A loop phenylalanine, flanked by two glutamates, lay at the center of the site on this target, a DUF7344 domain-containing protein from Natronococcus. The binder was an antibody Fv. All structures and binding effects here were predicted by computation and are not experimental findings.

Target: MSDRRRVALEILAEYTEPFGLDELAVAIANREAELKADGEERPSVEQVAVTLHHAHLPRLADAGVIEYEPESRRIDPGNFSAGSLRRN

Starting Fv: VH: EVQLVESGGGLVQPGGSLRLSCAASGFTFTSQMFHWVRQAPGKGLEWVASIWLSDSHSSYADSVKGRFTISADTSKNTAYLQMNSLRAEDTAVYYCARRAVIYNRGGKRLIFSWPYWGQGTLVTVSS VL: DIQMTQSPSSLSASVGDRVTITCRASQSIKNKLAWYQQKPGKAPKLLIYSASRLLSGVPSRFSGSRSGTDFTLTISSLQPEDFATYYCQQYGKSRYTFGQGTKVEIK

Structure prediction before any mutation:
Amino acid sequence: MSDRRRVALEILAEYTEPFGLDELAVAIANREAELKADGEERPSVEQVAVTLHHAHLPRLADAGVIEYEPESRRIDPGNFSAGSLRRN
Amino acid sequence: EVQLVESGGGLVQPGGSLRLSCAASGFTFTSQMFHWVRQAPGKGLEWVASIWLSDSHSSYADSVKGRFTISADTSKNTAYLQMNSLRAEDTAVYYCARRAVIYNRGGKRLIFSWPYWGQGTLVTVSS
Amino acid sequence: DIQMTQSPSSLSASVGDRVTITCRASQSIKNKLAWYQQKPGKAPKLLIYSASRLLSGVPSRFSGSRSGTDFTLTISSLQPEDFATYYCQQYGKSRYTFGQGTKVEIK
């Protein structure tokens, strides 16, 4: 959970454009798969999207790190200040 | 396969109006972002406007802001560009483009640059 | 807005030549740069994204690189179908901007 939220922040910090929920889920699934050893289970895009929608994006939006429009499923990363993102 | 088809170009006098359409077809949308890009004859590419299809969140280049309006009809997978108060410098081929999740080198990848472009539609603003 | 300064504006080359095209961004865009190829009467075609990643189906003679805010497209051995105009585009910030283009012509 916290590792997924960190990966999401790292991806979102690379762009100023909006993400769709499913687009971010694909990006996270790919990044998480790169971190796993051979033979480990890859995360499904659908499972990533569910946890983003219900847990991670609402928390990031509440913290003022992103804007999330849950009905349109649009994520706007443009409210970050440079260097305000957590790393490590 | 995703296809983008522009229509609505033509000849119009300065001060006139046109509405362009960009119809998307193929796979289900993997991205909601549509972009309009224009190219004046013999010149380079210029971004014009972008829209998030499902909630119409939009942005514009300064050169068109206040004169052009981007909109969408999600039931038709179509974006529109309403162009008002047209000027000679608006003469260009207008392309629509979008980013997508596509298969690339070992799996699905979100590609934020634009792998999909339409064929373009010509707008000529002339007396 | 981020200016993309592309050079040269045109070049003449022969089949088999190594061709190098550069873009410089006026401020950091990290690796968020794309290269497009455009032939007359056609839409631009994406070749490279993330500064150096080839799109599937693009020949391996095309490569991209980055050093800070300087970006390079290289064609290692020019082929007849490579005579076209090439554009860089930044997508690291909204309000996307393109380089002016480089026309690659037959010598």

Binder residues carry the prefix H: (heavy) or L: (light), target residues carry none, and numbering is sequential along each chain. The site comprised the loop from Tyr15 to Gly20, including the central Phe19, a helix bearing Glu23 and Asn30, and a patch around Ser72 and Arg74. Each mutant was made from the baseline, the best design so far.

H:L110H replaced a CDR-H3 leucine that rested against Phe19 and Glu23. Of the two, the baseline and the mutant, the better predicted binder was the baseline. The mutant could not be placed reliably. A polar imidazole probably covered Phe19 less well than leucine.

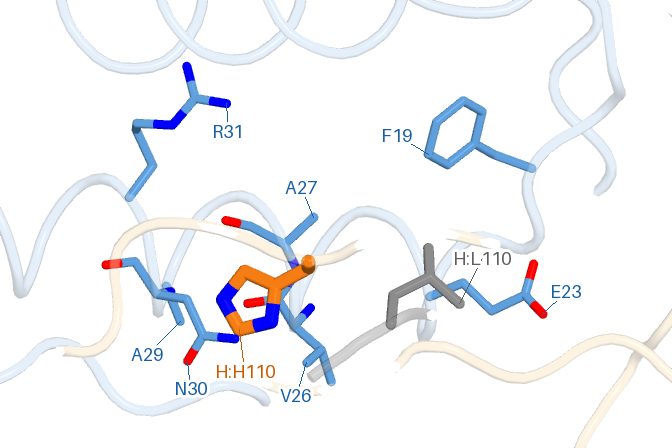
H:L110H near Phe19 and Glu23, with the old side chain gray, the new one orange and target residues blue. In every panel, a dashed line is a polar contact in that particular model; only those that persist from model to model count as bonds in the text.

H:D55E/H:F112Y altered a CDR-H2 aspartate that hydrogen-bonded to Ser72 and formed a salt bridge with Arg74, and a CDR-H3 phenylalanine lying against Tyr15, Glu17 and Phe19. The predicted effect was a severe impairment. No dependable pose emerged. Both substitutions were conservative, but either the added methylene or the added hydroxyl may have overfilled a close fit.

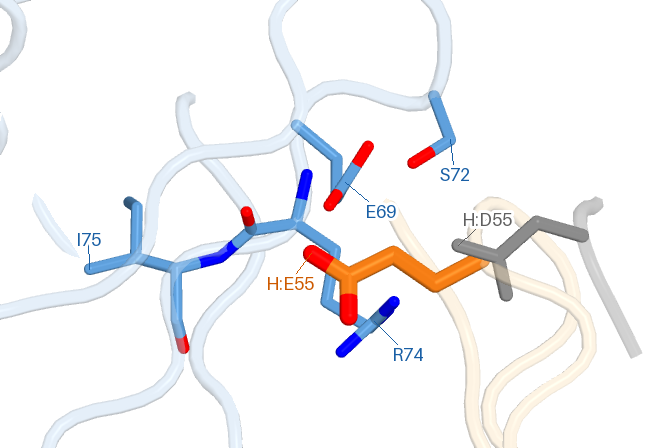
H:D55E beside Ser72 and Arg74.

H:R99N replaced the CDR-H3 arginine that bridged Glu17 and Glu23 and hydrogen-bonded to the Pro18 backbone. As modeled, it appeared to impair binding greatly. The binding mode became uncertain, probably because a short, neutral amide could neither span the two carboxylates nor offset their charge.

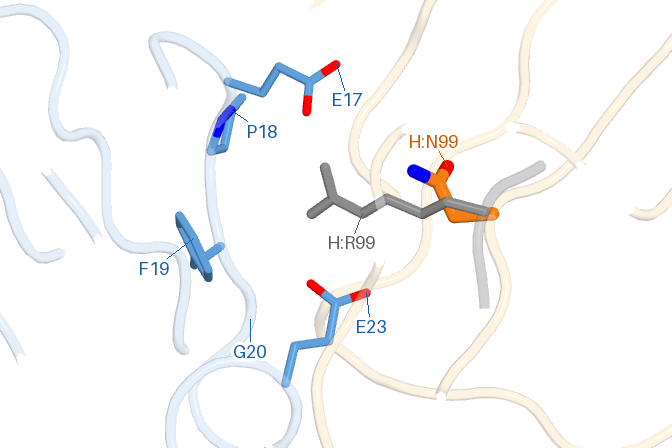
H:R99N with Glu17, Pro18 and Glu23.

H:D55N/L:S94Y changed the partner of Ser72 and Arg74, along with a CDR-L3 serine that made a backbone hydrogen bond to Thr16. The computed consequence was much weaker binding. The model settled on no clear arrangement. Asparagine lacked the charge for the salt bridge, though the bulky tyrosine could equally have been responsible.

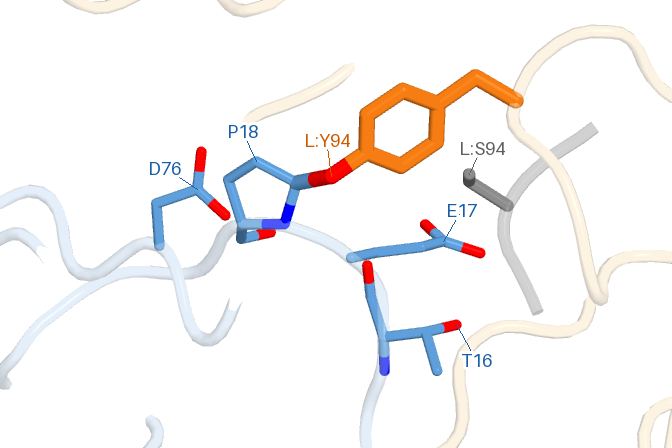
L:S94Y near Thr16, Glu17 and Pro18.

H:R99A/L:G92Y replaced the bridging arginine and a CDR-L3 glycine that only grazed Tyr15 and Thr16. With this pair, the modeled complex seemed far more loosely bound. Its geometry was unreliable. Given H:R99N, losing the arginine was probably enough, so little could be inferred about the tyrosine.

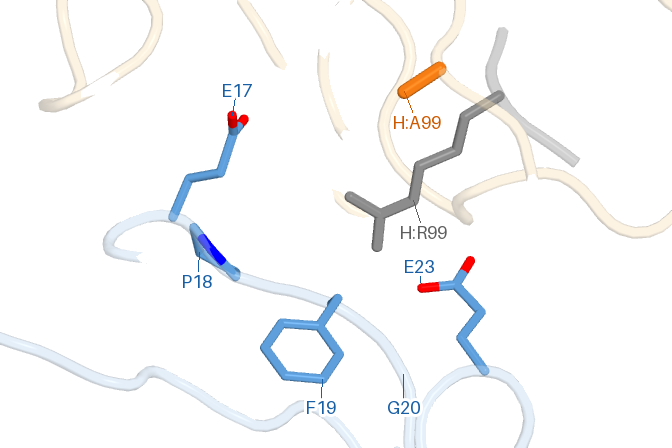
H:R99A with Glu17, Pro18 and Glu23.

H:H57F/H:F112I changed a CDR-H2 histidine lying against Arg74 and the phenylalanine covering Tyr15, Glu17 and Phe19. The predicted complex was much looser than the baseline's. No trustworthy contacts could be read. Branched isoleucine may have been a poor stand-in for a flat ring, but the two effects were not separated.

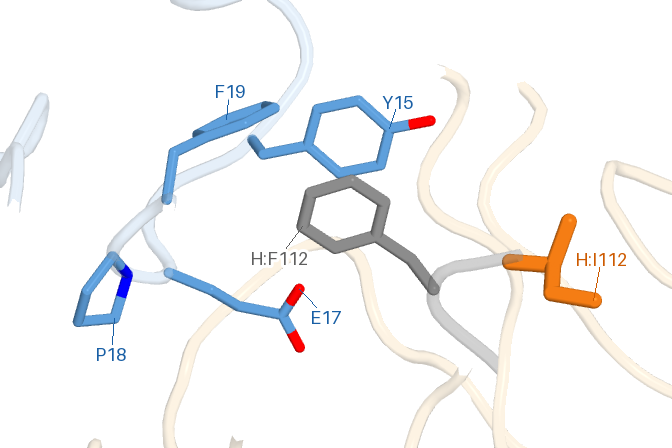
H:F112I beside Tyr15, Glu17 and Phe19.

H:R109E reversed the charge of a CDR-H3 residue that just brushed Asn30. Between baseline and mutant, the better predicted binder was the mutant, which became the baseline. The glutamate only skimmed Val26 and Asn30, while H:Phe29 gained contact with Asp22 and L:Lys32 a hydrogen bond to Tyr15. The glutamate's own contacts did not explain the gain, which may have been indirect.

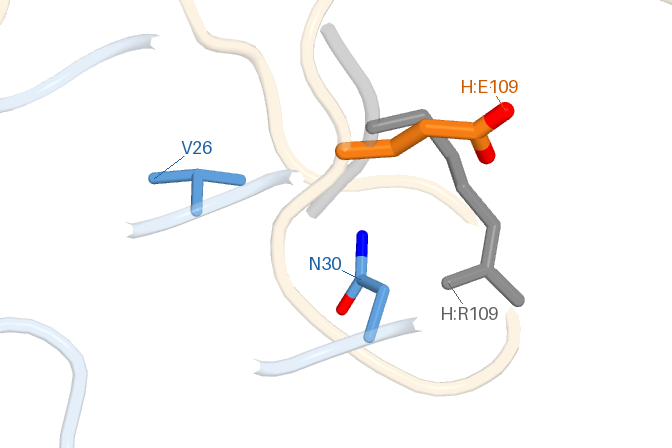
H:R109E near Val26 and Asn30.

H:W52E/L:G92H replaced a CDR-H2 tryptophan spread over Pro18, Phe19, Gly20 and Arg74, and the glycine at the fringe of Tyr15, Thr16 and Glu17. The model indicated a probable large impairment. It found no convincing pose. Exchanging a broad ring for a carboxylate near Glu23 was a plausible cause, although the histidine may have contributed.

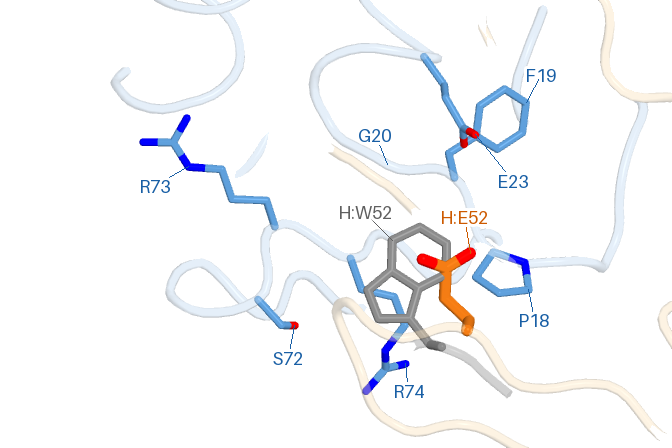
H:W52E with Pro18, Phe19, Gly20 and Arg74.

H:F29Y/H:R99S altered the CDR-H1 phenylalanine touching Asp22 and the arginine, which in this baseline held Glu23 and the Pro18 backbone. The modeled pair appeared to impair binding severely. Placement was again uncertain. Like asparagine and alanine, serine left the acidic pair without its cation, the likeliest common cause.

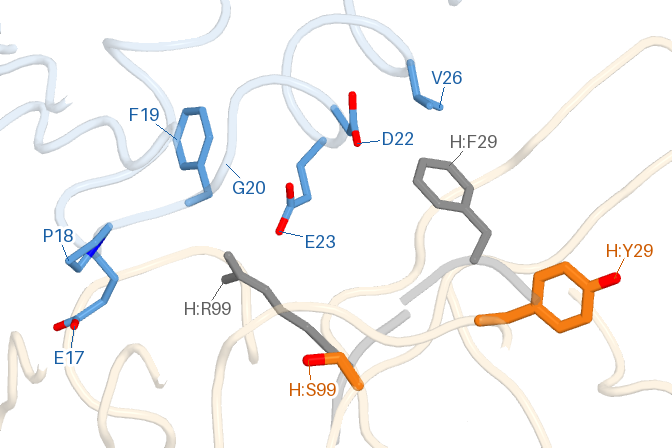
H:R99S and H:F29Y with Glu17, Pro18, Asp22 and Glu23.

H:W52Y/L:G92Y put tyrosines in place of the tryptophan over Pro18, Phe19, Gly20 and Arg74 and the glycine skirting the Thr16 loop. The predicted consequence was strengthened binding, and both substitutions were carried forward. H:Tyr52 lay against Gly20, Ser72 and Arg74 and hydrogen-bonded to the backbones of Ser72 and Arg73. L:Tyr92 made a backbone hydrogen bond to Thr16, while L:Lys32 lost its bond to Tyr15. Keeping a ring at H:52 while adding polar anchors may have helped, but neither tyrosine was tested alone.

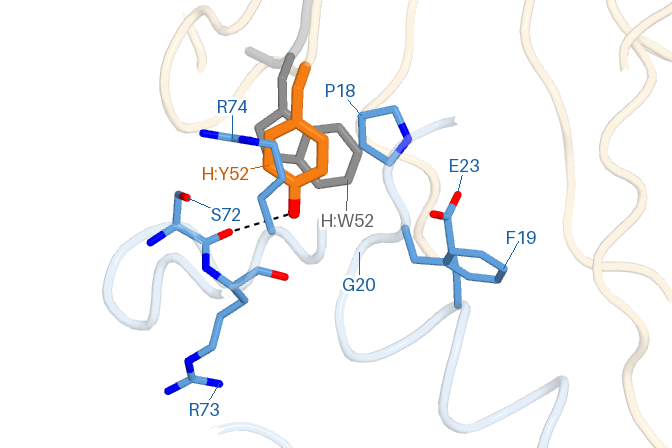
H:W52Y with Gly20, Ser72, Arg73 and Arg74.

H:H57Y enlarged the ring lying against Arg74. With it, the modeled complex seemed about as tightly bound, and the baseline stayed. Tyrosine kept Arg74 and also reached Pro18, suggesting that either ring served adequately here.

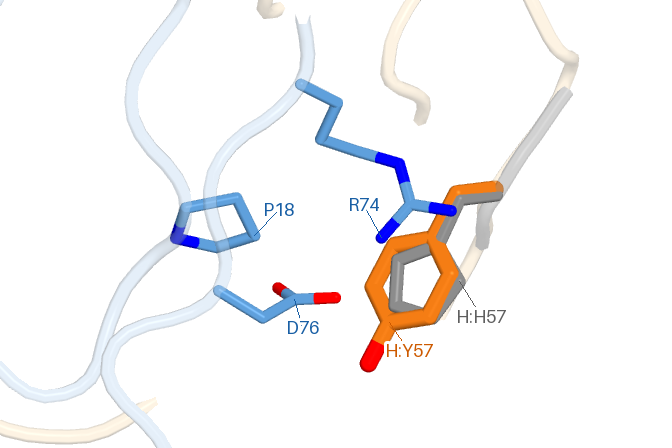
H:H57Y with Pro18 and Arg74.

H:H57Y/L:K93S combined that substitution beside Arg74 with shortening of a CDR-L3 lysine that leaned on Thr16. The predicted complex was likely no different in strength, so neither was kept. H:Tyr57 touched Pro18 and Arg74 and hydrogen-bonded to Asp76, whereas the serine scarcely reached Thr16. Tyr15 gained contacts with L:Lys32 and L:Tyr91, and Val26 passed from H:Val101 to H:Leu110. These small gains and losses may have canceled.

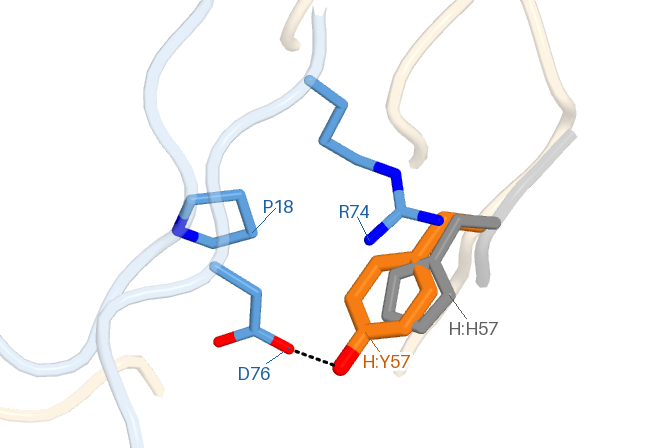
H:H57Y with Pro18, Arg74 and Asp76.

H:F112N placed an amide where phenylalanine now contacted Tyr15 and Phe19. Of the two designs, the baseline was predicted to bind better. Asparagine kept Tyr15 and hydrogen-bonded to Glu17 but lost Phe19. The new bond, even with added light-chain contacts to Tyr15 and Thr16, apparently did not repay the lost aromatic packing.

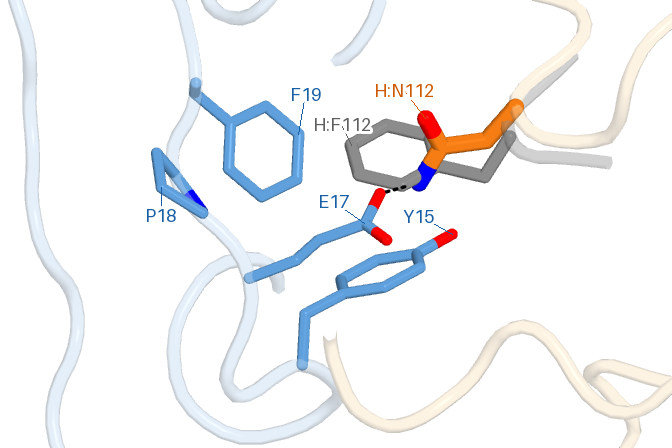
H:F112N beside Tyr15, Glu17 and Phe19.

H:F112N/L:S94T replaced the same ring and added a methyl to a serine that now hydrogen-bonded to Glu17 through both side chain and backbone. The computed result was a probable impairment. Asparagine again traded Phe19 for a bond to Glu17, and threonine touched Glu17 without the serine's bonds. The missing ring probably sufficed to explain the loss.

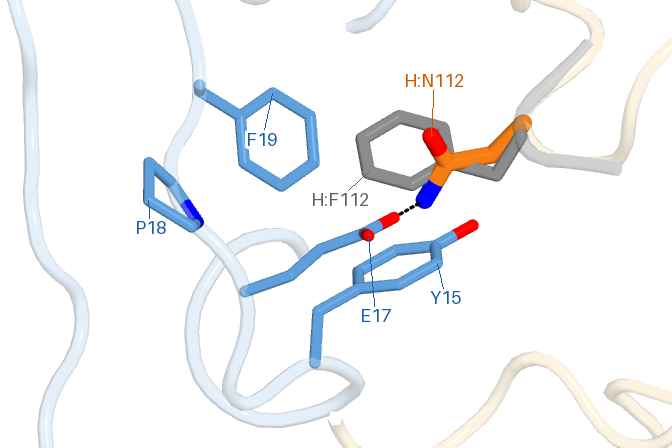
H:F112N, from the double mutant, with Tyr15, Glu17 and Phe19.

H:V101S/H:G107L changed two CDR-H3 residues, a valine against Val26 and a glycine in faint contact with Arg42. As modeled, the pair appeared to enhance binding, and this mutant became the baseline. The pose shifted. H:Ser101 hydrogen-bonded to Glu23, which lost its bond to H:Ser31, and H:Leu107 made no lasting target contact. H:Tyr52 moved onto Pro18 and Phe19, exchanging its bond to the Ser72 backbone for one to Gly20. The hydroxyl plausibly suited Glu23, but replacing a flexible glycine could also have reshaped the loop, so the credit could not be assigned.

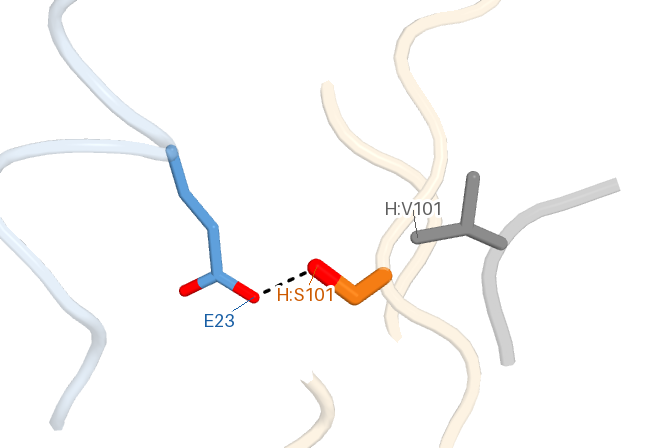
H:V101S beside Glu23.

L:K32R exchanged the CDR-L1 lysine resting on Tyr15 for another cation. The expected consequence was preserved binding, and the lysine stayed. Arginine contacted Glu14 and Tyr15, hydrogen-bonding to the backbone of the former and to the latter. Such bonds at the rim may have been worth little more than the water they displaced.

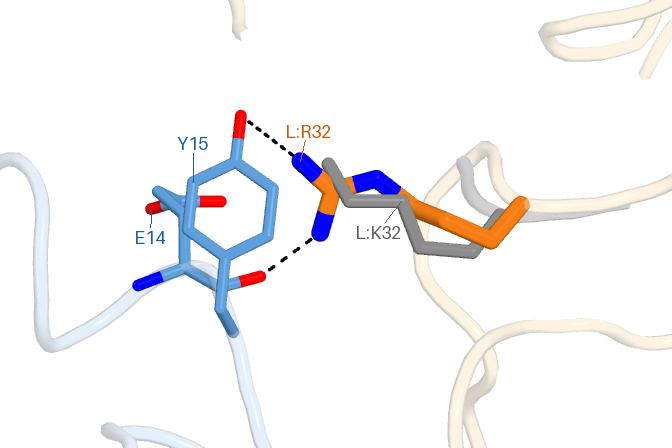
L:K32R with Glu14 and Tyr15.

H:F112V shrank the residue that by now touched Tyr15, Glu17, Phe19 and Glu23. With valine, the modeled complex seemed more loosely bound. The new side chain held no consistent target contact, and the H:Arg105 bond to Asn30 and the H:Lys108 bond to Arg31 disappeared. Together with H:F112N, this suggested that the position needed a ring's reach as well as nonpolar character.

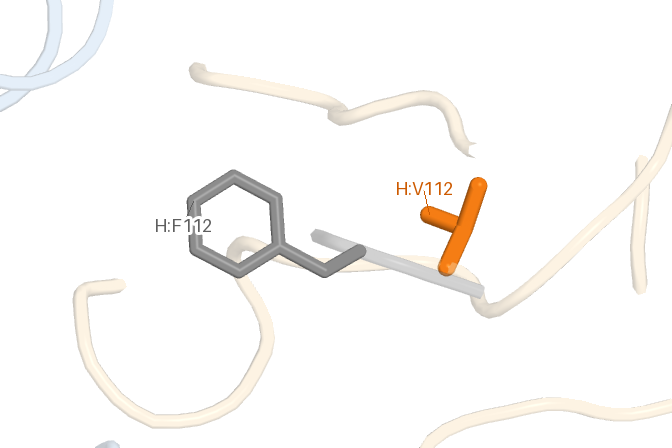
H:F112V, with no target residue close enough to be drawn.

H:S54Y/H:Y103W enlarged a CDR-H2 serine bonded to the Ser72 backbone and a CDR-H3 tyrosine lying along Val26, Ala27 and Asn30. The predicted complex was likely looser than the baseline's. H:Tyr54 lost the bond and hardly met Ser72, H:Trp103 lost Val26, and H:Tyr52 slipped off Pro18 and Phe19. Either larger side chain may have disturbed the fit.

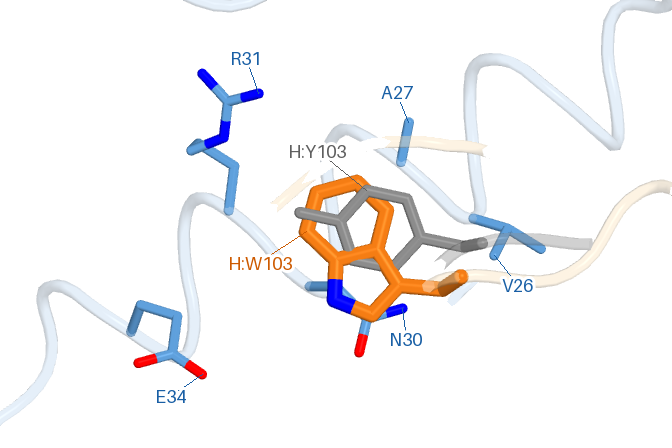
H:Y103W along Val26, Ala27 and Asn30.

The best design overall carried H:W52Y/H:V101S/H:G107L/H:R109E/L:G92Y. It had a confidently modeled interface and was predicted to bind far better than the starting Fv.

Final Fv: VH: EVQLVESGGGLVQPGGSLRLSCAASGFTFTSQMFHWVRQAPGKGLEWVASIYLSDSHSSYADSVKGRFTISADTSKNTAYLQMNSLRAEDTAVYYCARRASIYNRGLKELIFSWPYWGQGTLVTVSS VL: DIQMTQSPSSLSASVGDRVTITCRASQSIKNKLAWYQQKPGKAPKLLIYSASRLLSGVPSRFSGSRSGTDFTLTISSLQPEDFATYYCQQYYKSRYTFGQGTKVEIK

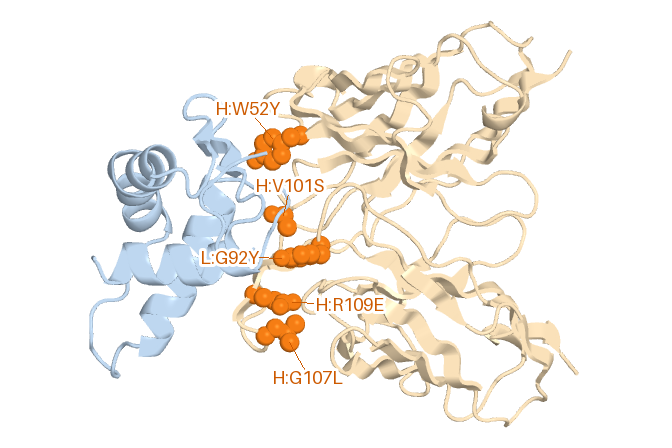
The final complex, with the target pale blue, the binder pale orange and side chains that differ from the start as orange spheres.

For this target, the predictions favored a long cation at H:99, between Glu17 and Glu23, with leucine at H:110 and phenylalanine at H:112 covering Tyr15 and Phe19. On evidence from paired substitutions, they also favored an aromatic at H:52, preferably tyrosine, a small hydrogen-bonding residue at H:54, and aspartate at H:55 facing Ser72 and Arg74. Serine at H:101 and tyrosine at H:103 met the helix, and tyrosine at L:92 met Thr16. Glutamate was preferred to arginine at the peripheral H:109, while extra contacts from H:57 and L:32 brought no predicted benefit. The changes to avoid were removing the H:99 charge, making H:110 or H:112 polar, and shrinking H:112.